# Shaping a minibinder against RuvC

The target is the crossover junction endodeoxyribonuclease RuvC from a Candidatus Parcubacteria bacterium.

Target sequence: MPLETTRGRIIVGIDPGTARCGYGVVVVKRRELALRACGLITTAAGADRSERLARLQTALEQILKRHRPHRVAVEELFFSKNVKTAMAVAEARGVVLAASARLKIPVDAISPGTIKQSLTSFGRASKQQVGKMVALILGLAKPPRPDDVADALACAITCAWRER

Starting binder, 80 residues: NNLSLTLIVEINPLAGDITQEDFVKMEEVMEESTAIFEAHDTKAEIRQGVLDRFAEKGVSPDLEAGEVRITVLDDEDLNQ

The predicted pose of the binder on its target:
Amino acid sequence: MPLETTRGRIIVGIDPGTARCGYGVVVVKRRELALRACGLITTAAGADRSERLARLQTALEQILKRHRPHRVAVEELFFSKNVKTAMAVAEARGVVLAASARLKIPVDAISPGTIKQSLTSFGRASKQQVGKMVALILGLAKPPRPDDVADALACAITCAWRER
Amino acid sequence: NNLSLTLIVEINPLAGDITQEDFVKMEEVMEESTAIFEAHDTKAEIRQGVLDRFAEKGVSPDLEAGEVRITVLDDEDLNQ
């Protein structure tokens, strides 16, 4: 029996934003999760909005081509009191969807409550509690930094657990 | 400064484990990214500025080592 199927599944979690976007790459092998890579994308703040979104898409496609994930995980939008912030995140999230679709990578949209529940058994867990669980699950001494990366990894872990 | 650039900083092990120090250094460089963009006029200068930030923190960024990958995208990359 060929064993080439033992290389594991790769999931990229993305925490979308227009000025700064975090991502985390996890490998799922049997029942184990490992941190494969993680990083940040930043775009110059003064650029035209449509131009910034195009640059985000180019960066995301490069990251997705590099890591070749089986699935992208992205946080589902949640109602917010700040409409302008919510719209900016929705635009960046749309770019994540479009980049993934161009590369034929399926996307899981995961609610913030589901992420918190999955990692901590508490749907209203604090960001600090989520970060601690990410570190424990991935074998890190301290929570990943910055929060954008920790949030992206939390999303990827939740996606991986839903597919086990 | 009106350079339309995108910076990607990735912790990407080739032969070693990702360390806590890698996260700290990545965060510090990204927090300074606006100043790096504003201080330089070319993609090469910006890339070198990011590399200099890692060097200042006692890490010699080395693409062959592969612990940190630094990518700068400009208008030419959009036409790819």
């Amino acid at each position: 029996m060929p064993l080439e199927t033992t290389r594991g599944r790769i999931i990229v979690g993305i925490d979308p934003g227009t000025a700064r976007c975090g991502y985390g790459v996890v490998v799922v092998k049997r029942r184990e999760l490992a941190l494969r890579a993680c990083g940040l994308i930043t775009t110059a703040a003064g650029a035209d909005r449509s131009e910034r979104l195009a640059r985000l898409q180019t960066a995301l496609e490069q990251i997705l081509k590099r890591h070749r994930p089986h699935r992208v995980a992205v946080e589902e939008l949640f109602f917010s009191k700040n409409v302008k912030t919510a719209m900016a995140v929705a635009e960046a999230r749309g770019v994540v969807l479009a980049a993934s679709a161009r590369l034929k990578i399926p996307v899981d949209a995961i609610s913030p409550g589901t992420i918190k529940q999955s990692l901590t058994s508490f749907g209203r867990a604090s960001k600090q509690q989520v970060g601690k669980m990410v570190a424990l699950i991935l074998g890190l001494a301290k929570p990943p930094r910055p929060d954008d990366v920790a949030d992206a990894l939390a999303c990827a872990i939740t996606c991986a657990w839903r597919e086990r | 400064n009106n350079l339309s650039l995108t910076l990607i900083v990735e912790i990407n092990p080739l032969a070693g484990d990702i360390t806590q120090e890698d996260f700290v250094k990545m965060e510090e460089v990204m927090e300074e990214s606006t100043a790096i963009f504003e201080a330089h006029d070319t993609k090469a200068e910006i890339r070198q500025g990011v590399l200099d930030r890692f060097a200042e923190k006692g890490v010699s960024p080395d693409l062959e080592a592969g612990e940190v990958r630094i990518t700068v995208l400009d208008d030419e990359d959009l036409n790819q």

The binder's first strand pairs with a target strand through backbone hydrogen bonds to Cys38, Leu40 and Thr42. Its first helix lies against the target loop around Pro144 and Arg145, while its second strand faces the target helix bearing Gln62 and Arg66.

All structures and changes in binding here come from computation, not experiment. Each mutant is built on and compared with the current lead, the best design so far. Replacements are always in the binder.

## 1. Glu10Asp + Thr71Ser + Asp74Val

Glu10, on the first strand, hydrogen-bonds to target Tyr23 and His67, packs against Tyr23 and Ala37, and forms a salt bridge with Arg66. Thr71 grazes target Gln62, and Asp74 has no stable partner.

The modelled interface deteriorates sharply. Asp10 keeps Tyr23 and Arg66 but loses His67 and Ala37, and neither Ser71 nor Val74 holds a contact. The shorter acid probably lacks reach, though its effect is not isolated.

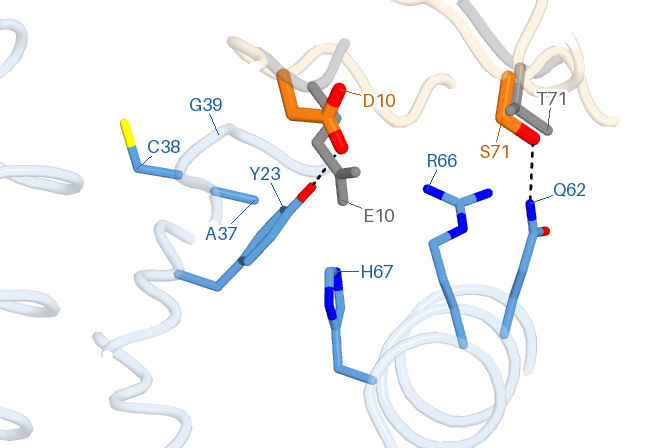
Glu10Asp and Thr71Ser near target Tyr23, Gln62, Arg66 and His67, with old side chains gray, new ones orange and target residues blue. Only one of the repeated predictions is pictured each time, with dashes for its possible hydrogen bonds; the text goes by what most predictions agree on, which may be fewer bonds.

## 2. Leu3Ile + Leu7Lys

Leu3, in the opening loop, brushes target Ala44. Leu7 pairs with the backbone of target Thr42 and packs against that residue.

This mutant is predicted to bind more weakly. Ile3 behaves much as leucine does, while Lys7 keeps the pairing but trades packing for a hydrogen bond to Thr42. An exposed polar bond may be poor compensation for nonpolar contact.

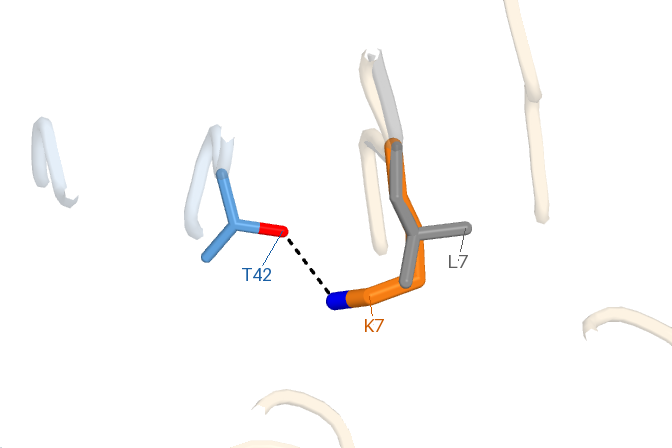
Leu7Lys beside target Thr42.

## 3. Ile11Leu + Phe23Asn + Arg69Glu

Ile11 pairs with the backbone of target Cys38. Phe23, on the first helix, packs against target Cys38, Leu140, Pro144 and Arg145. Arg69, on the second strand, rests against the like-charged target Arg66.

The score is essentially unchanged, so the lead stays. Leu11 preserves the pairing, Asn23 covers less surface but hydrogen-bonds to Arg145's backbone, and Glu69 hardly reaches Arg66. Gains and losses may cancel.

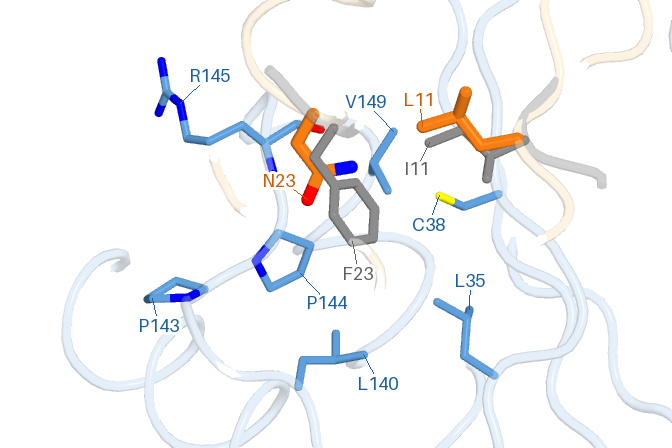
Phe23Asn and Ile11Leu near target Cys38, Leu140, Pro144 and Arg145.

## 4. Leu5Thr + Glu10Leu

Leu5 makes a backbone hydrogen bond with target Ala44, and Glu10 engages target Tyr23, Arg66 and His67.

The mutant is far inferior by the score and cannot be placed reliably on the target. Leucine can supply none of glutamate's polar side-chain bonds, a plausible cause, although Thr5 may contribute.

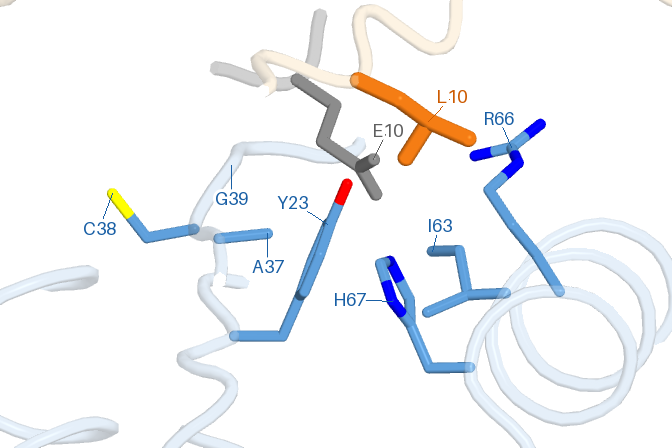
Glu10Leu overlaid on the earlier pose, near target Tyr23, Arg66 and His67.

## 5. Leu5Ile + Ser33Ala + Asp75Glu

Leu5 bonds to the backbone of target Ala44, helical Ser33 skims target Thr42, and the loop residue Asp75 forms a salt bridge with target Arg55.

Predicted binding holds steady, and the lead is retained. These conservative replacements preserve their contacts, although Glu75 also approaches the like-charged target Glu51.

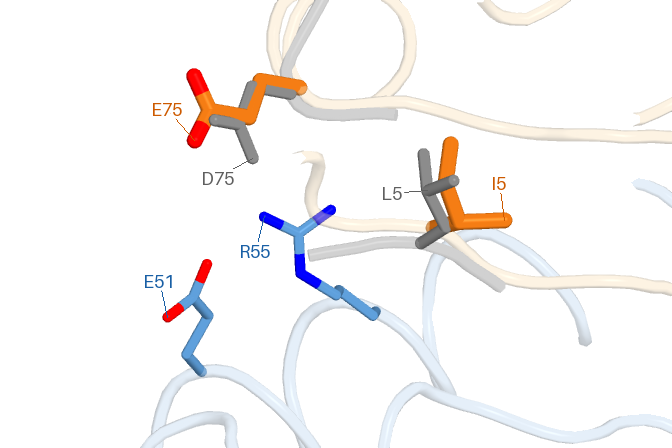
Leu5Ile and Asp75Glu, with target Glu51 and Arg55.

## 6. Leu3Ile + Thr6Asn

Leu3 lightly touches target Ala44. Thr6, on the first strand, sits loosely among target Ile41, Thr42, Thr43, Arg55 and Ala59.

The modelled interface deteriorates. Asn6 packs against Arg55 and bonds to its backbone, but Ile3 has no lasting contact and binder Leu78 leaves target Ala54. Asparagine generally suits strands less well than threonine, which may matter, though Leu3Ile appears in the weaker mutant 2 as well.

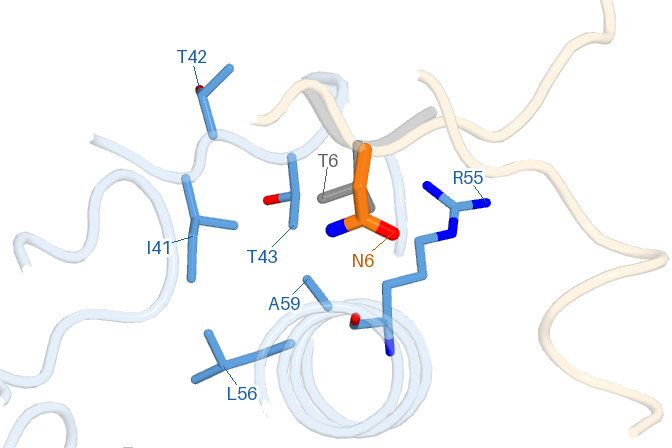
Thr6Asn among target Ile41, Thr42, Thr43, Arg55 and Ala59.

## 7. Ser4Gly + Pro13Ala

Ser4 hydrogen-bonds to target Arg55 through its backbone. Pro13, just beyond the first strand, packs against target Arg36.

The modelled interface improves, making this the current lead. Gly4 keeps its bond, and Ala13 adds a backbone hydrogen bond with Arg36. Proline has no amide hydrogen to donate, so alanine plausibly lets the strand pairing extend, although the two replacements are not tested apart.

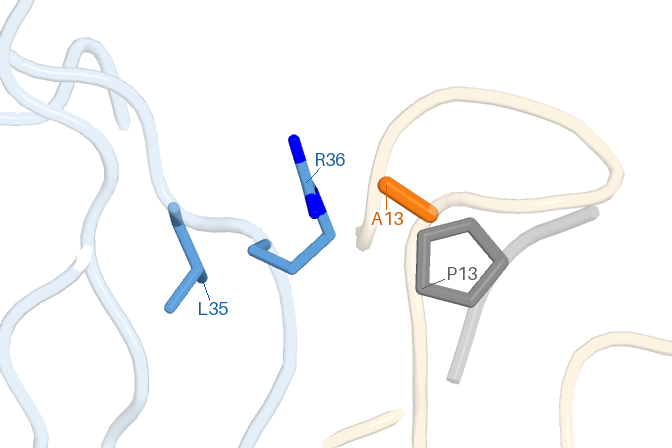
Pro13Ala beside target Leu35 and Arg36.

## 8. Phe23Leu + Phe37Gly + Arg69Phe

Phe23 covers target Cys38, Leu140, Pro144 and Arg145. Phe37, farther along the helix, packs against target Ala44, and Arg69 against target Arg66.

The result is inferior by the score. Leu23 retains only Leu140 and Pro144, Gly37 loses contact, and Phe69 still meets Arg66. Reduced packing and a helix-destabilizing glycine are both plausible causes.

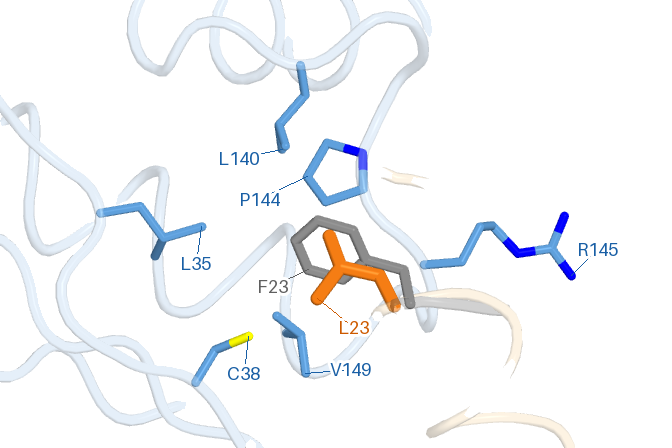
Phe23Leu near target Cys38, Leu140, Pro144 and Arg145.

## 9. Leu7Phe + Leu78Tyr

Leu7 packs against target Thr42, while Leu78, in the tail, lies on target Ala54, Arg55 and Thr58.

Weaker binding is predicted. Phe7 keeps its backbone pairing but loses the packing, and Tyr78 retains only Arg55. The larger rings apparently fit these surfaces less well.

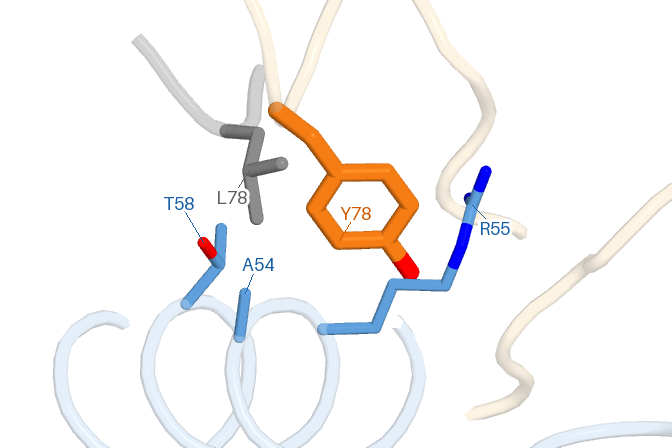
Leu78Tyr against target Ala54, Arg55 and Thr58.

## 10. Glu31Asp + Thr34Ser + Leu78Gly

Glu31 and Thr34, on the first helix, have no persistent target partners. Leu78 packs against target Ala54, Arg55 and Thr58.

This mutant is predicted to bind more tightly and becomes the current lead. Asp31 forms a salt bridge with target Arg20, Ser34 remains unengaged, and Gly78 only grazes Thr58. The new charge pair may outweigh the lost packing and binder Gly4's lost bond to Arg55, but no replacement can be credited alone.

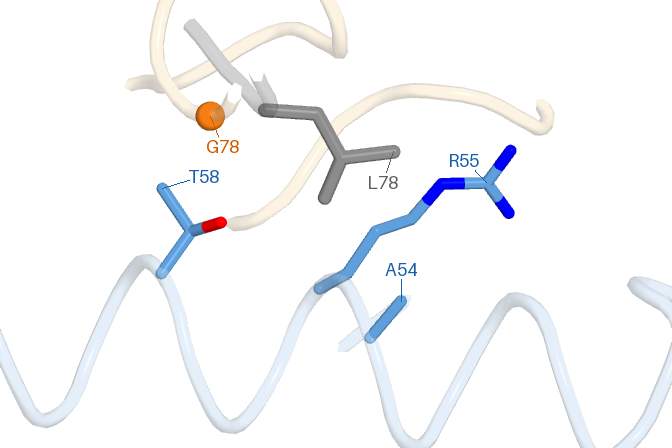
Leu78Gly near target Ala54, Arg55 and Thr58.

## 11. Arg69Gln + Asp77Glu

Arg69 packs against target Arg66 despite their shared charge, and Asp77, in the tail, brushes target Thr58.

The mutant proves far inferior by the score. Gln69 keeps the packing, Glu77 loses contact, and binder Ile8 leaves target Ile41. Yet binder Glu10 and Thr71 gain polar bonds to Arg66, so the contacts do not explain so large a drop.

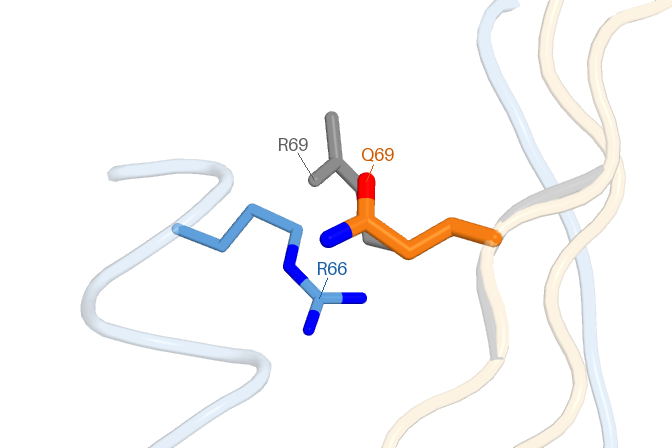
Arg69Gln beside target Arg66.

## 12. Ile8Leu + Glu10Ile

Ile8 packs against target Tyr23, Ile41, Ala59 and Ile63. Glu10 hydrogen-bonds to target Tyr23 and His67.

The modelled interface deteriorates severely, leaving no trustworthy binding pose. As in mutant 4, a nonpolar residue at position 10 probably leaves polar partners unsatisfied. The effect of Leu8 cannot be separated out.

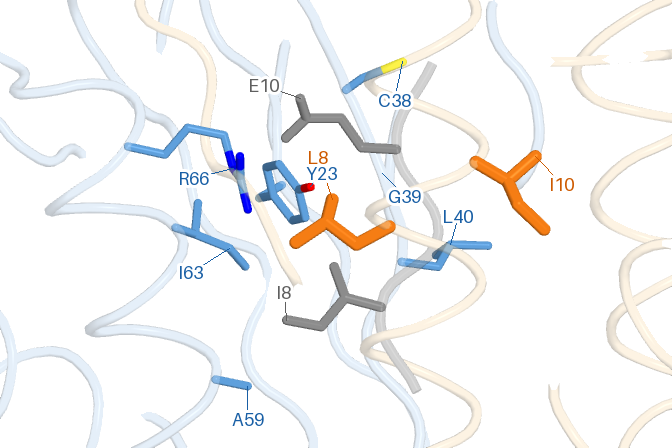
Ile8Leu and Glu10Ile overlaid on the earlier pose, near target Tyr23, Ala59, Ile63 and Arg66.

## 13. Glu10Ile + Asn12Val + Glu27Asp

Glu10 bonds to target Tyr23 and His67, and Asn12 packs against target Ala37. Glu27, on the first helix, contacts target Pro146 and forms a salt bridge with Arg145.

Much weaker binding is predicted, and the binder's placement is uncertain. Glu10Ile, shared with mutant 12, is the likeliest cause.

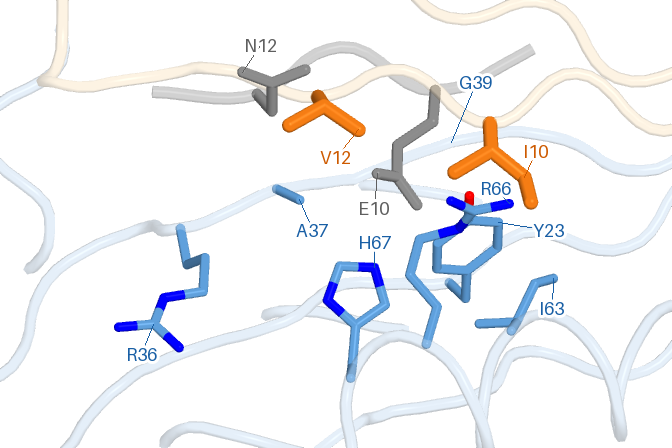
Glu10Ile and Asn12Val overlaid on the earlier pose, near target Tyr23, Ala37 and His67.

## 14. Glu27Met + Arg69Lys

Glu27 pairs its charge with target Arg145 and packs against Arg145 and Pro146. Arg69 leans on target Arg66.

The mutant is superior by the score and takes over as the current lead. Met27 gives up the salt bridge but packs against target Pro144, Arg145 and Val149, a largely nonpolar patch that plausibly suits its flexible, hydrophobic side chain. Lys69 still meets Arg66 without the close like-charge contact, and binder Glu10 regains its salt bridge there. Either replacement could be responsible.

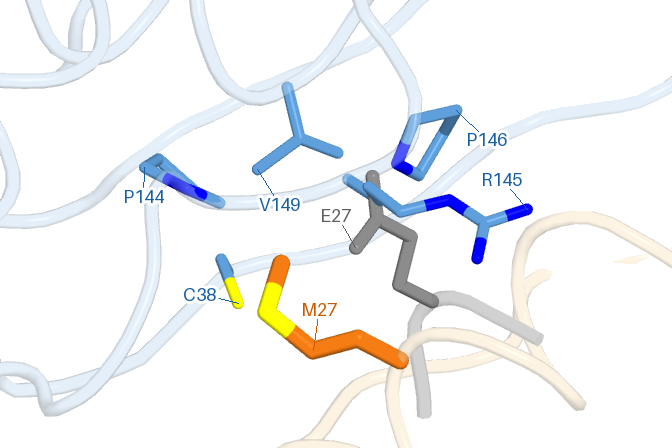
Glu27Met near target Pro144, Arg145, Pro146 and Val149, with the old binder overlaid on the new pose.

## 15. Val9Leu + Glu10Ile + Leu14Ile

Val9 pairs with the backbone of target Leu40, Glu10 engages target Tyr23, Arg66 and His67, and Leu14 packs against target Arg36.

The mutant is predicted to bind far more weakly, with no dependable pose. The other replacements are conservative, so losing the glutamate is again the probable reason.

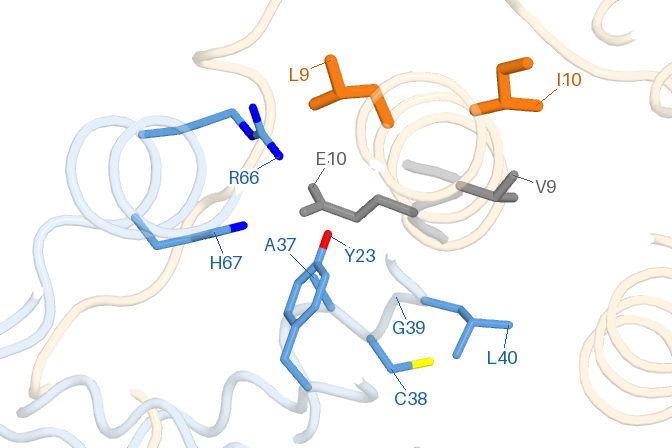
Glu10Ile and Val9Leu overlaid on the earlier pose, near target Tyr23, Leu40, Arg66 and His67.

## What this target wants from a binder

The best design is mutant 14, carrying Ser4Gly + Pro13Ala + Glu27Met + Glu31Asp + Thr34Ser + Arg69Lys + Leu78Gly. It is far superior to the start by the score, and its interface is modelled with confidence.

Final binder: NNLGLTLIVEINALAGDITQEDFVKMMEVMDESSAIFEAHDTKAEIRQGVLDRFAEKGVSPDLEAGEVKITVLDDEDGNQ

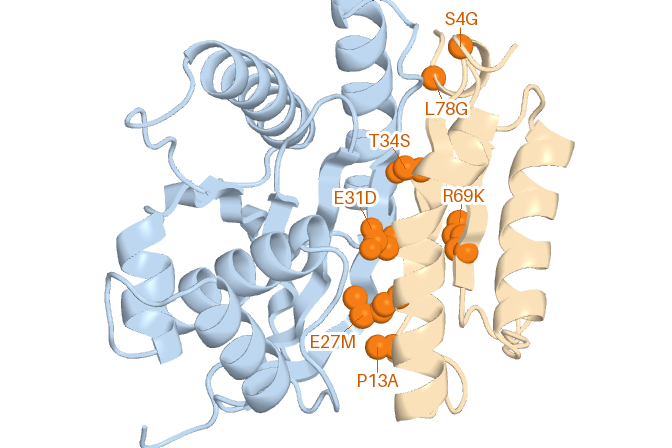
The final complex, with the target pale blue, the binder pale orange and side chains that differ from the start as orange spheres.

The predictions favor a strand that pairs with target Thr42, Leu40 and Cys38 through binder positions 7, 9 and 11, extended to Arg36 by alanine at 13. The clearest side-chain preference is glutamate at 10, reaching target Tyr23, Arg66 and His67. Every mutant that replaces it fares far worse, though each carries other replacements too.

Around that strand, the best model places hydrophobic binder residues on nonpolar target surfaces: Ile8 on Ala59 and Ile63, Met27 on Pro144 and Val149, and Phe37 near Ala44. Binder acids meet target arginines, with Asp31 at Arg20 and Arg145, and Asp75 at Arg55.

On the evidence of combined replacements, the predictions argue against a shorter or nonpolar residue at 10, lysine or phenylalanine at 7, asparagine at 6 and glycine at 37. Position 69 follows no simple charge rule, but lysine is the residue found in the best design.